Target, the DNA mismatch repair protein MutT: MKVSTLCYINDGFKTLMLHRTKKENDMHKGKWNGLGGKLESGESPEECVKREVFEESGLKISSPILRGIITFPEFDTQNDWLVFIYTTNKFKGKLIESDEGDLDWIPNQKINTLNLWEGDKIFMEWLQKEKFFSAKFIYKKGVLKNYNVIFY

Starting nanobody binder, numbered sequentially along its chain: QVQLQESGGGLVQAGGSLRLSCAASGRLSSLYLVGWFRQAPGKEREFVTAINVKGDSTNYADSVKGRFTISRDNAKNTAYLQMNSLKPEDTAVYYCAGTRVFATGNPGTWSYWGQGTQVTVSS

Predicted complex (target, then binder):
Amino acid sequence: MKVSTLCYINDGFKTLMLHRTKKENDMHKGKWNGLGGKLESGESPEECVKREVFEESGLKISSPILRGIITFPEFDTQNDWLVFIYTTNKFKGKLIESDEGDLDWIPNQKINTLNLWEGDKIFMEWLQKEKFFSAKFIYKKGVLKNYNVIFY
Amino acid sequence: QVQLQESGGGLVQAGGSLRLSCAASGRLSSLYLVGWFRQAPGKEREFVTAINVKGDSTNYADSVKGRFTISRDNAKNTAYLQMNSLKPEDTAVYYCAGTRVFATGNPGTWSYWGQGTQVTVSS
Repeated sequence: MKVSTLCYINDGFKTLMLHRTKKENDMHKGKWNGLGGKLESGESPEECVKREVFEESGLKISSPILRGIITFPEFDTQNDWLVFIYTTNKFKGKLIESDEGDLDWIPNQKINTLNLWEGDKIFMEWLQKEKFFSAKFIYKKGVLKNYNVIFY
Repeated sequence: QVQLQESGGGLVQAGGSLRLSCAASGRLSSLYLVGWFRQAPGKEREFVTAINVKGDSTNYADSVKGRFTISRDNAKNTAYLQMNSLKPEDTAVYYCAGTRVFATGNPGTWSYWGQGTQVTVSS
């Protein structure tokens, strides 16, 4: 099982998104994502999300809020993925160039027009809720087939 | 939890001014946006304006641009709506609202709501 973090940094009107454009063997190529990556040995999810956001964007975030967890069975055909979903509106610094793609501040009302994973469109709506979510999203060949969610 | 309470509504003549306040019971800075919606009788609730947590970015509905100004005072845990050059069409219940993330002009993307305050603009 692979474990990762995903963070949406938002200033109120716009969300920082990464357009995955620069790596040939990226299963996310062409998609827009939040910022994040895999946990390293000995890391907590909070340590990981702060490190990954800094490495990818140059931004230092504080007080990331854990909104939920999502399991993606066989998302890359070989591995199950467990993803910790964070948001924050507290950040400092200047954006750097990402070697994974292009960073852009996307107006909130335009996020659903981006090339997102279909499941991302679903769980991003849950980020408005006060309750923590635990969900499972089943993809086959890049197509979302089914999902379920529990709100705590 | 953040609870929001509006004040400052009332009756005013066309061309007049009014200032609404929105007091928060929790930290106003915990909201990504604070804003105002309004609902006239028989109409759907509509977006008026919003301001971000830093107070350095705002958005206004076209119908109020140049006449209304939103502001916030995080130290007083309060947001304000200054309404100038009021028109009878501005008559509505005004709601203070707040959101956690990804808010748009759609009321359904906002999580926290005040009880509303009536603004009536007479001709």

All structures and binding outcomes here are computed predictions, not measurements.

## Candidate 1

Would Leu31→Glu in CDR1 and Thr99→Phe in CDR3 hurt the binder's grip on the target?

Prediction: Yes, they would weaken it. In the parent sequence, here the starting design, Leu31 only grazes target Asn89, and Thr99 grazes target Gln128. The variant has no reliable modeled placement. Added charge or bulk may fit these margins poorly.

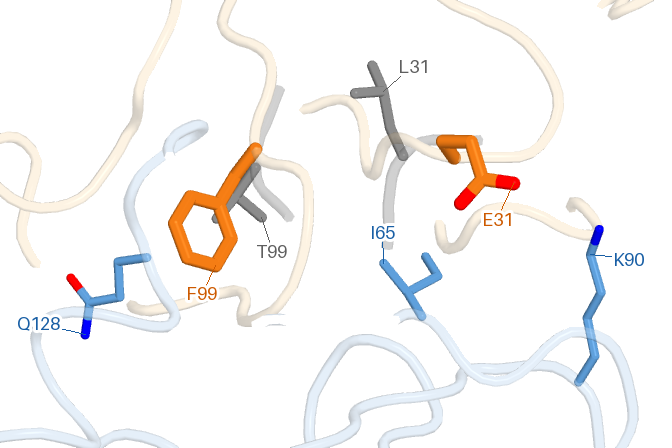
Thr99→Phe and Leu31→Glu, with old side chains gray, new ones orange, and target Ile65, Lys90 and Gln128 blue. In every panel, a dashed line is a polar contact in that particular model; only those that persist from model to model count as bonds in the text.

## Candidate 2

Does Ala50→Ile in CDR2, with Phe102→Val and Ala103→Ser in CDR3, make a stronger binder than the parent sequence?

Prediction: No, a far weaker one. Binder Phe102 nestles among target Tyr8, Thr15, Ile111, Met124, Leu127 and Gln128. Ala50 touches target Phe13, and Ala103's backbone hydrogen-bonds to target Asn108. The variant finds no dependable position. Valine probably underfills the largely hydrophobic pocket, though the other edits may contribute.

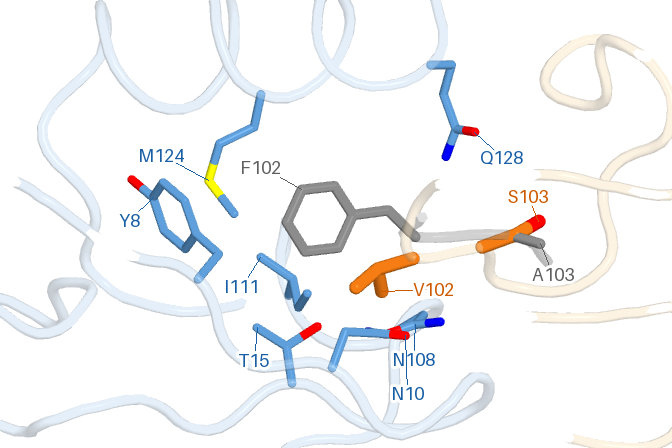
Phe102→Val and Ala103→Ser laid onto the parent's pose, with target Tyr8, Asn108, Met124 and neighbors.

## Candidate 3

Should I expect Ser57→Ala in CDR2 and Ser111→Thr in CDR3 to boost binding?

Prediction: Yes, a boost is likely. Ala57 keeps serine's contact with target Phe13, and a methyl group plausibly suits that ring better than a hydroxyl. Binder position 111 trades a hydrogen bond to target Gln128's backbone for contact with Glu130. Binder Arg100 also exchanges a like-charge encounter with target Arg67 for a backbone hydrogen bond. Both edits join the parent sequence, their separate effects unknown.

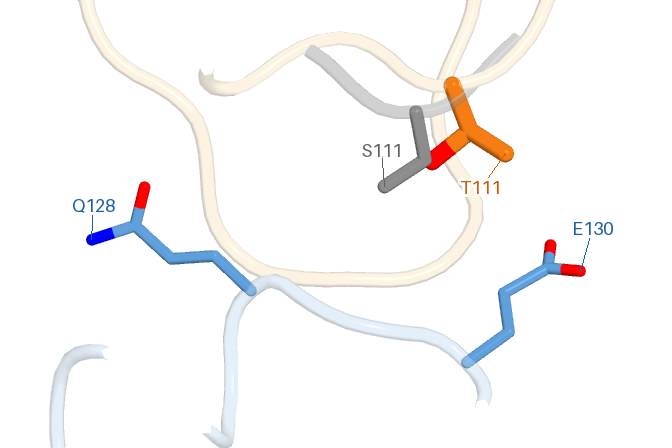
Ser111→Thr beside target Gln128 and Glu130.

## Candidate 4

Do Lys54→Arg in CDR2 and Asn106→Thr in CDR3 weaken or strengthen binding?

Prediction: They weaken it. Arginine, like lysine, only brushes target Phe91, and neither residue at 106 holds a lasting contact. Binder Thr104 loses target Asn108 and Gln109, while Arg100 loses its bond to target Arg67, suggesting an indirect disturbance of CDR3.

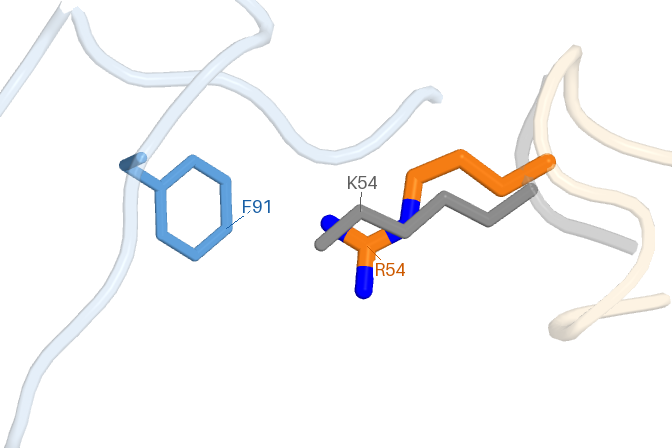
Lys54→Arg near target Phe91.

## Candidate 5

Does Lys54→Arg in CDR2, paired with Val101→Ile in CDR3, reduce affinity?

Prediction: No, the pair raises it. Arg54 now lies against target Asp11 and Phe91 and hydrogen-bonds to the backbones of Asn89 and Phe91. Val101 touched target Leu127 and Gln128, whereas the larger isoleucine reaches Tyr8, Asn10, Thr87 and Leu127. Arginine lacked these bonds in candidate 4, so its fit seems to depend on accompanying residues. Both edits carry forward.

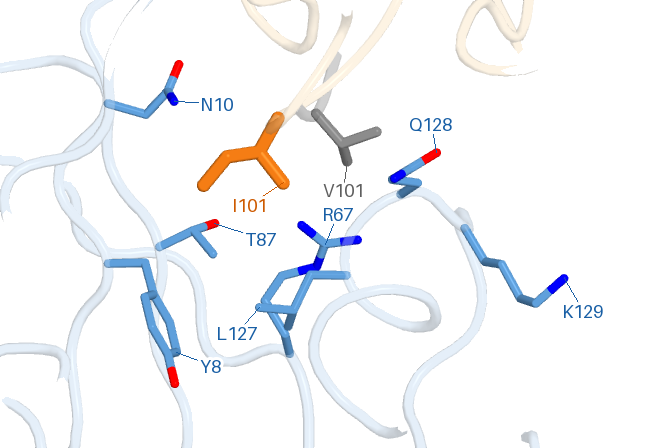
Val101→Ile among target Tyr8, Asn10, Thr87, Leu127 and Gln128.

## Candidate 6

Would Leu31→Val in CDR1 and Arg54→Gly in CDR2 hurt the binder's grip?

Prediction: Yes, severely. The parent's Leu31 bonds to target Asn89 through its backbone, which valine could in principle also do. Glycine, however, cannot replace arginine's reach to target Asp11, Asn89 and Phe91. That is the likelier cause, although the variant's placement is too uncertain to show it.

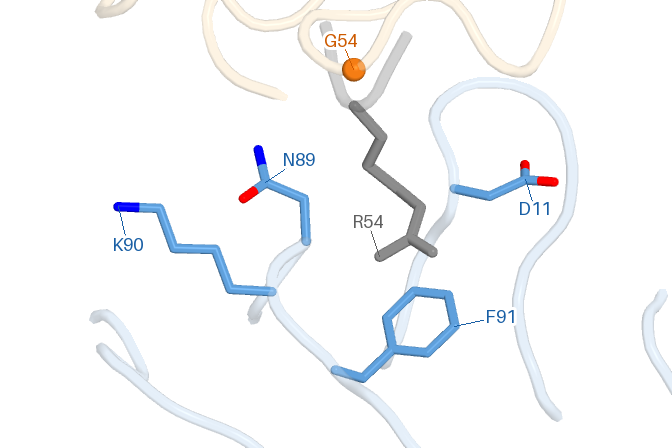
Arg54→Gly with target Asp11, Asn89, Lys90 and Phe91.

## Candidate 7

Do Arg100→Thr and Pro107→Ser, both in CDR3, make a stronger binder than the parent sequence?

Prediction: No, a much weaker one. Arg100 touches target Gln128 and Glu130 but again sits near the positive Arg67. Threonine removes that repulsion and hydrogen-bonds to Glu130. Yet binder Arg54 loses target Asp11 and its Asn89 bond, and Thr104 loses target Asn108. Position 107 has no stable contact either way, but proline's rigidity may support the loop.

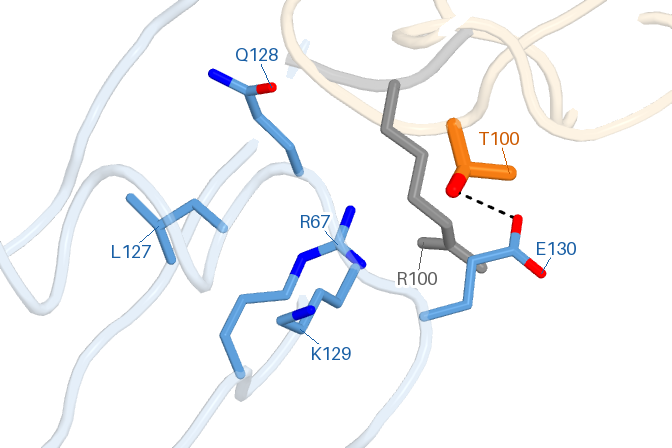
Arg100→Thr near target Arg67, Gln128 and Glu130.

## Candidate 8

Should I expect Tyr32→Leu in CDR1 and Ile101→Thr in CDR3 to boost binding?

Prediction: No, expect a decline. Tyr32 rests against target Asn10, Thr88 and Asn89, hydrogen-bonding to Thr87 and the Thr88 backbone. Leucine cannot make those side-chain bonds and touches only Gly12 and Asn89. Thr101 bonds to target Gln128's backbone but gives up isoleucine's contacts with Tyr8, Asn10, Thr87 and Leu127. Either loss could matter.

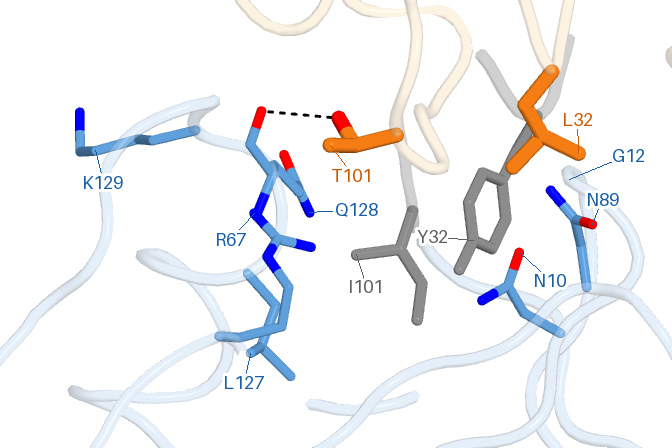
Tyr32→Leu and Ile101→Thr with target Asn10, Gly12, Asn89, Leu127 and Gln128.

## Candidate 9

Does Tyr32→Phe in CDR1, with Ala50→Arg and Asn52→Asp in CDR2, weaken or strengthen binding?

Prediction: The combination weakens it greatly. Binder Ala50 and Asn52 both touch target Phe13, and Asn52 bonds to the backbone of target Asp11. No trustworthy complex emerges, so the causes are inferred: arginine may crowd Phe13, aspartate may repel Asp11, and phenylalanine lacks tyrosine's hydrogen-bonding hydroxyl.

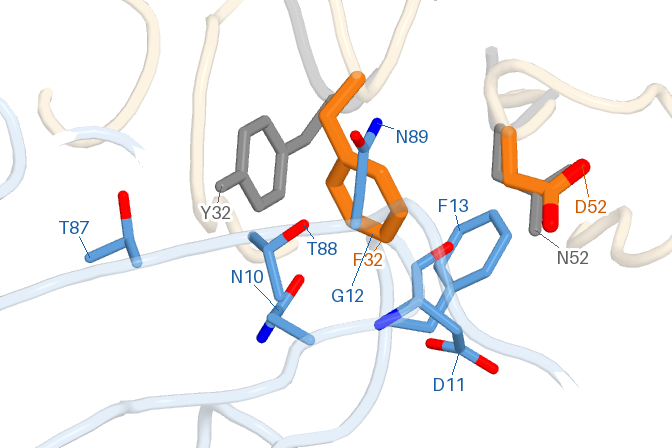
Tyr32→Phe and Asn52→Asp laid onto the parent's pose, with target Asp11, Phe13, Thr87 and Thr88.

## Candidate 10

Do Tyr32→Leu in CDR1 and Gly105→Gln in CDR3 reduce affinity?

Prediction: Yes, they reduce it. Leu32 again reaches only target Gly12 and Asn89, while position 105 stays free of lasting contacts. Binder Asn52 loses target Phe13, and Arg54 loses target Asp11 and its Asn89 bond. The repeated pattern suggests that Tyr32 also helps seat CDR2.

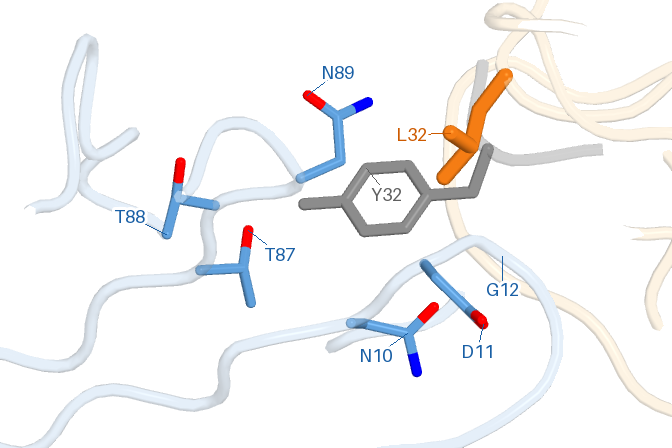
Tyr32→Leu with target Asn10, Gly12, Thr87, Thr88 and Asn89.

## Candidate 11

Would Tyr32→Phe in CDR1 and Ala103→Leu in CDR3 hurt the binder's grip?

Prediction: Yes, they would weaken it sharply. Phe32 touches target Asn10, Gly12 and Asn89 but lacks the bonds to Thr87 and Thr88. Leu103 meets target Thr15 and Leu127, giving up alanine's backbone bond to Asn108. The binder shifts and CDR2 contacts slip, so extra hydrophobic contact seems a poor substitute for those bonds.

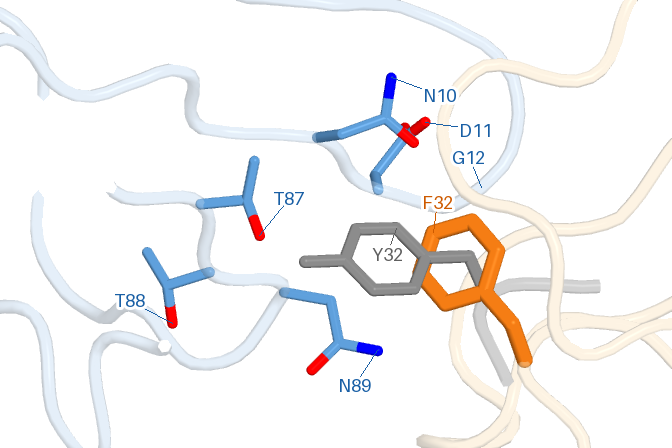
Tyr32→Phe with target Asn10, Gly12, Thr87, Thr88 and Asn89.

## Candidate 12

Do Tyr32→Glu in CDR1, Asn52→Arg in CDR2 and Tyr112→Arg in CDR3 make a stronger binder than the parent sequence?

Prediction: No, a far weaker one. Binder Tyr112 leans on and hydrogen-bonds to target Glu130. Arginines there and at 52 might seem suited to target Glu130 and Asp11, but no convincing arrangement forms. Replacing well-fitted neutral residues, including Tyr32, with charged ones probably disrupts too much.

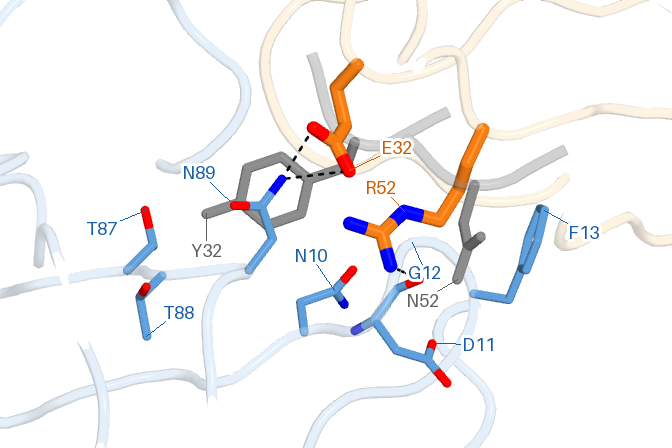
Tyr32→Glu and Asn52→Arg with target Asp11, Phe13, Thr87 and Thr88.

## Candidate 13

Should I expect Tyr32→Ile and Leu33→Phe in CDR1, plus Tyr112→Trp in CDR3, to boost binding?

Prediction: No, expect a steep decline. The variant's position on the target is unresolved. Both tyrosine hydroxyls are gone, presumably costing bonds to target Thr87, Thr88 and Glu130. Binder Leu33 fits against target Gly12 and Phe13, where a ring may be too bulky.

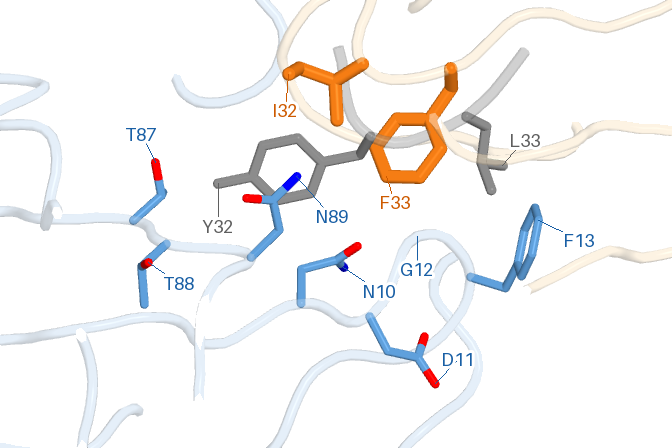
Tyr32→Ile and Leu33→Phe with target Gly12, Phe13, Thr87 and Thr88.

## Candidate 14

Do Arg54→Gly in CDR2 and Thr111→Ser in CDR3 weaken or strengthen binding?

Prediction: They weaken it substantially. Gly54 keeps none of arginine's contacts with target Asp11, Asn89 and Phe91, and binder Tyr32 loses its bond to target Thr87. Binder position 111 merely swaps a glancing contact with target Gln128 for one with Glu130. Together with candidate 6, this points toward arginine's removal as the main cost.

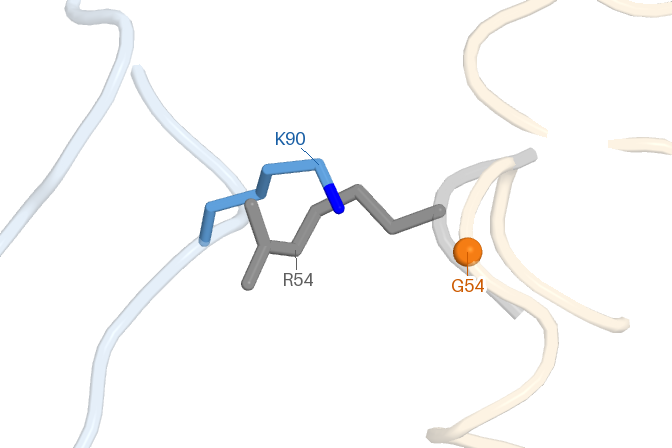
Arg54→Gly near target Lys90, with the old binder laid onto the new pose.

## Candidate 15

Do Arg100→Thr, Gly105→Asp and Thr109→Ser, all in CDR3, reduce affinity?

Prediction: No, they raise it. Thr100 removes the repulsion with target Arg67 and hydrogen-bonds to target Gln128's backbone. Binder Ile101 gains a backbone bond to Gln128, and Ser30 bonds to target Glu130. Asp105, like glycine, has no lasting contact, and Ser109 drops threonine's faint touch on Gln128. Arg100→Thr also appears in candidate 7, so any benefit seems to depend on context, perhaps on keeping Pro107. All three edits are retained.

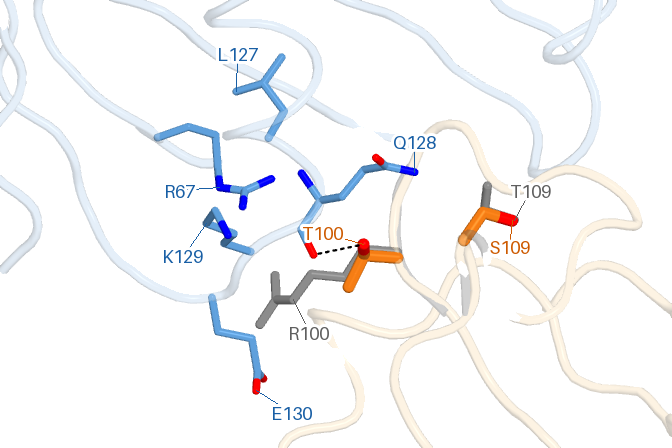
Arg100→Thr and Thr109→Ser with target Arg67, Gln128 and Glu130.

## What the predictions favor

Candidate 15 is the best design overall, with a confidently modeled interface and far better predicted binding than the start. It carries Lys54→Arg, Ser57→Ala, Arg100→Thr, Val101→Ile, Gly105→Asp, Thr109→Ser and Ser111→Thr.

Final sequence: QVQLQESGGGLVQAGGSLRLSCAASGRLSSLYLVGWFRQAPGKEREFVTAINVRGDATNYADSVKGRFTISRDNAKNTAYLQMNSLKPEDTAVYYCAGTTIFATDNPGSWTYWGQGTQVTVSS

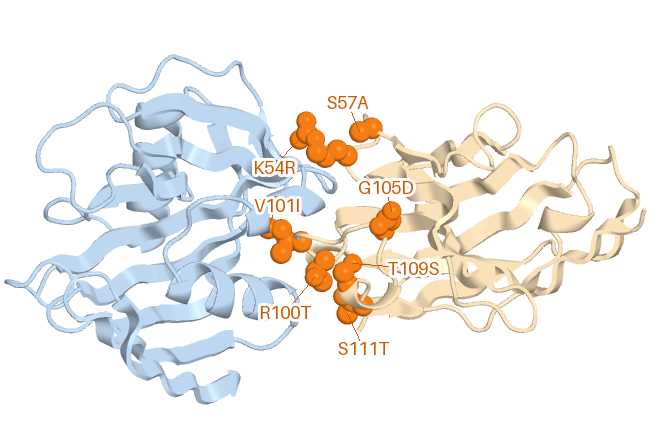
The final complex, with the target pale blue, the binder pale orange and the side chains that differ from the start as orange spheres.

No edit is tested alone, so individual preferences are inferences. In CDR3, the predictions favor aromatic Phe102 in the pocket around target Tyr8, Met124 and Leu127, with hydrophobic Ile101 alongside. Small Ala103 and Thr104 meet target Asn108, and Tyr112 supplies a ring and hydroxyl for target Glu130. Neutral Thr100 suits the region near target Arg67, at least with Pro107, Asp105 and Ser109 present.

In CDR1 and CDR2, they favor Tyr32, whose hydroxyl can bond with the target's Thr87–Thr88 strand, and Arg54, a long hydrogen-bond donor reaching the backbones of target Asn89 and Phe91. Binder Leu33, Ala50, Asn52, Ala57 and Asn59 provide a close, uncharged fit around target Phe13.

The predictions argue against replacing Tyr32, shrinking Arg54 or Phe102, enlarging Ala103, and adding bulk or charge around target Phe13.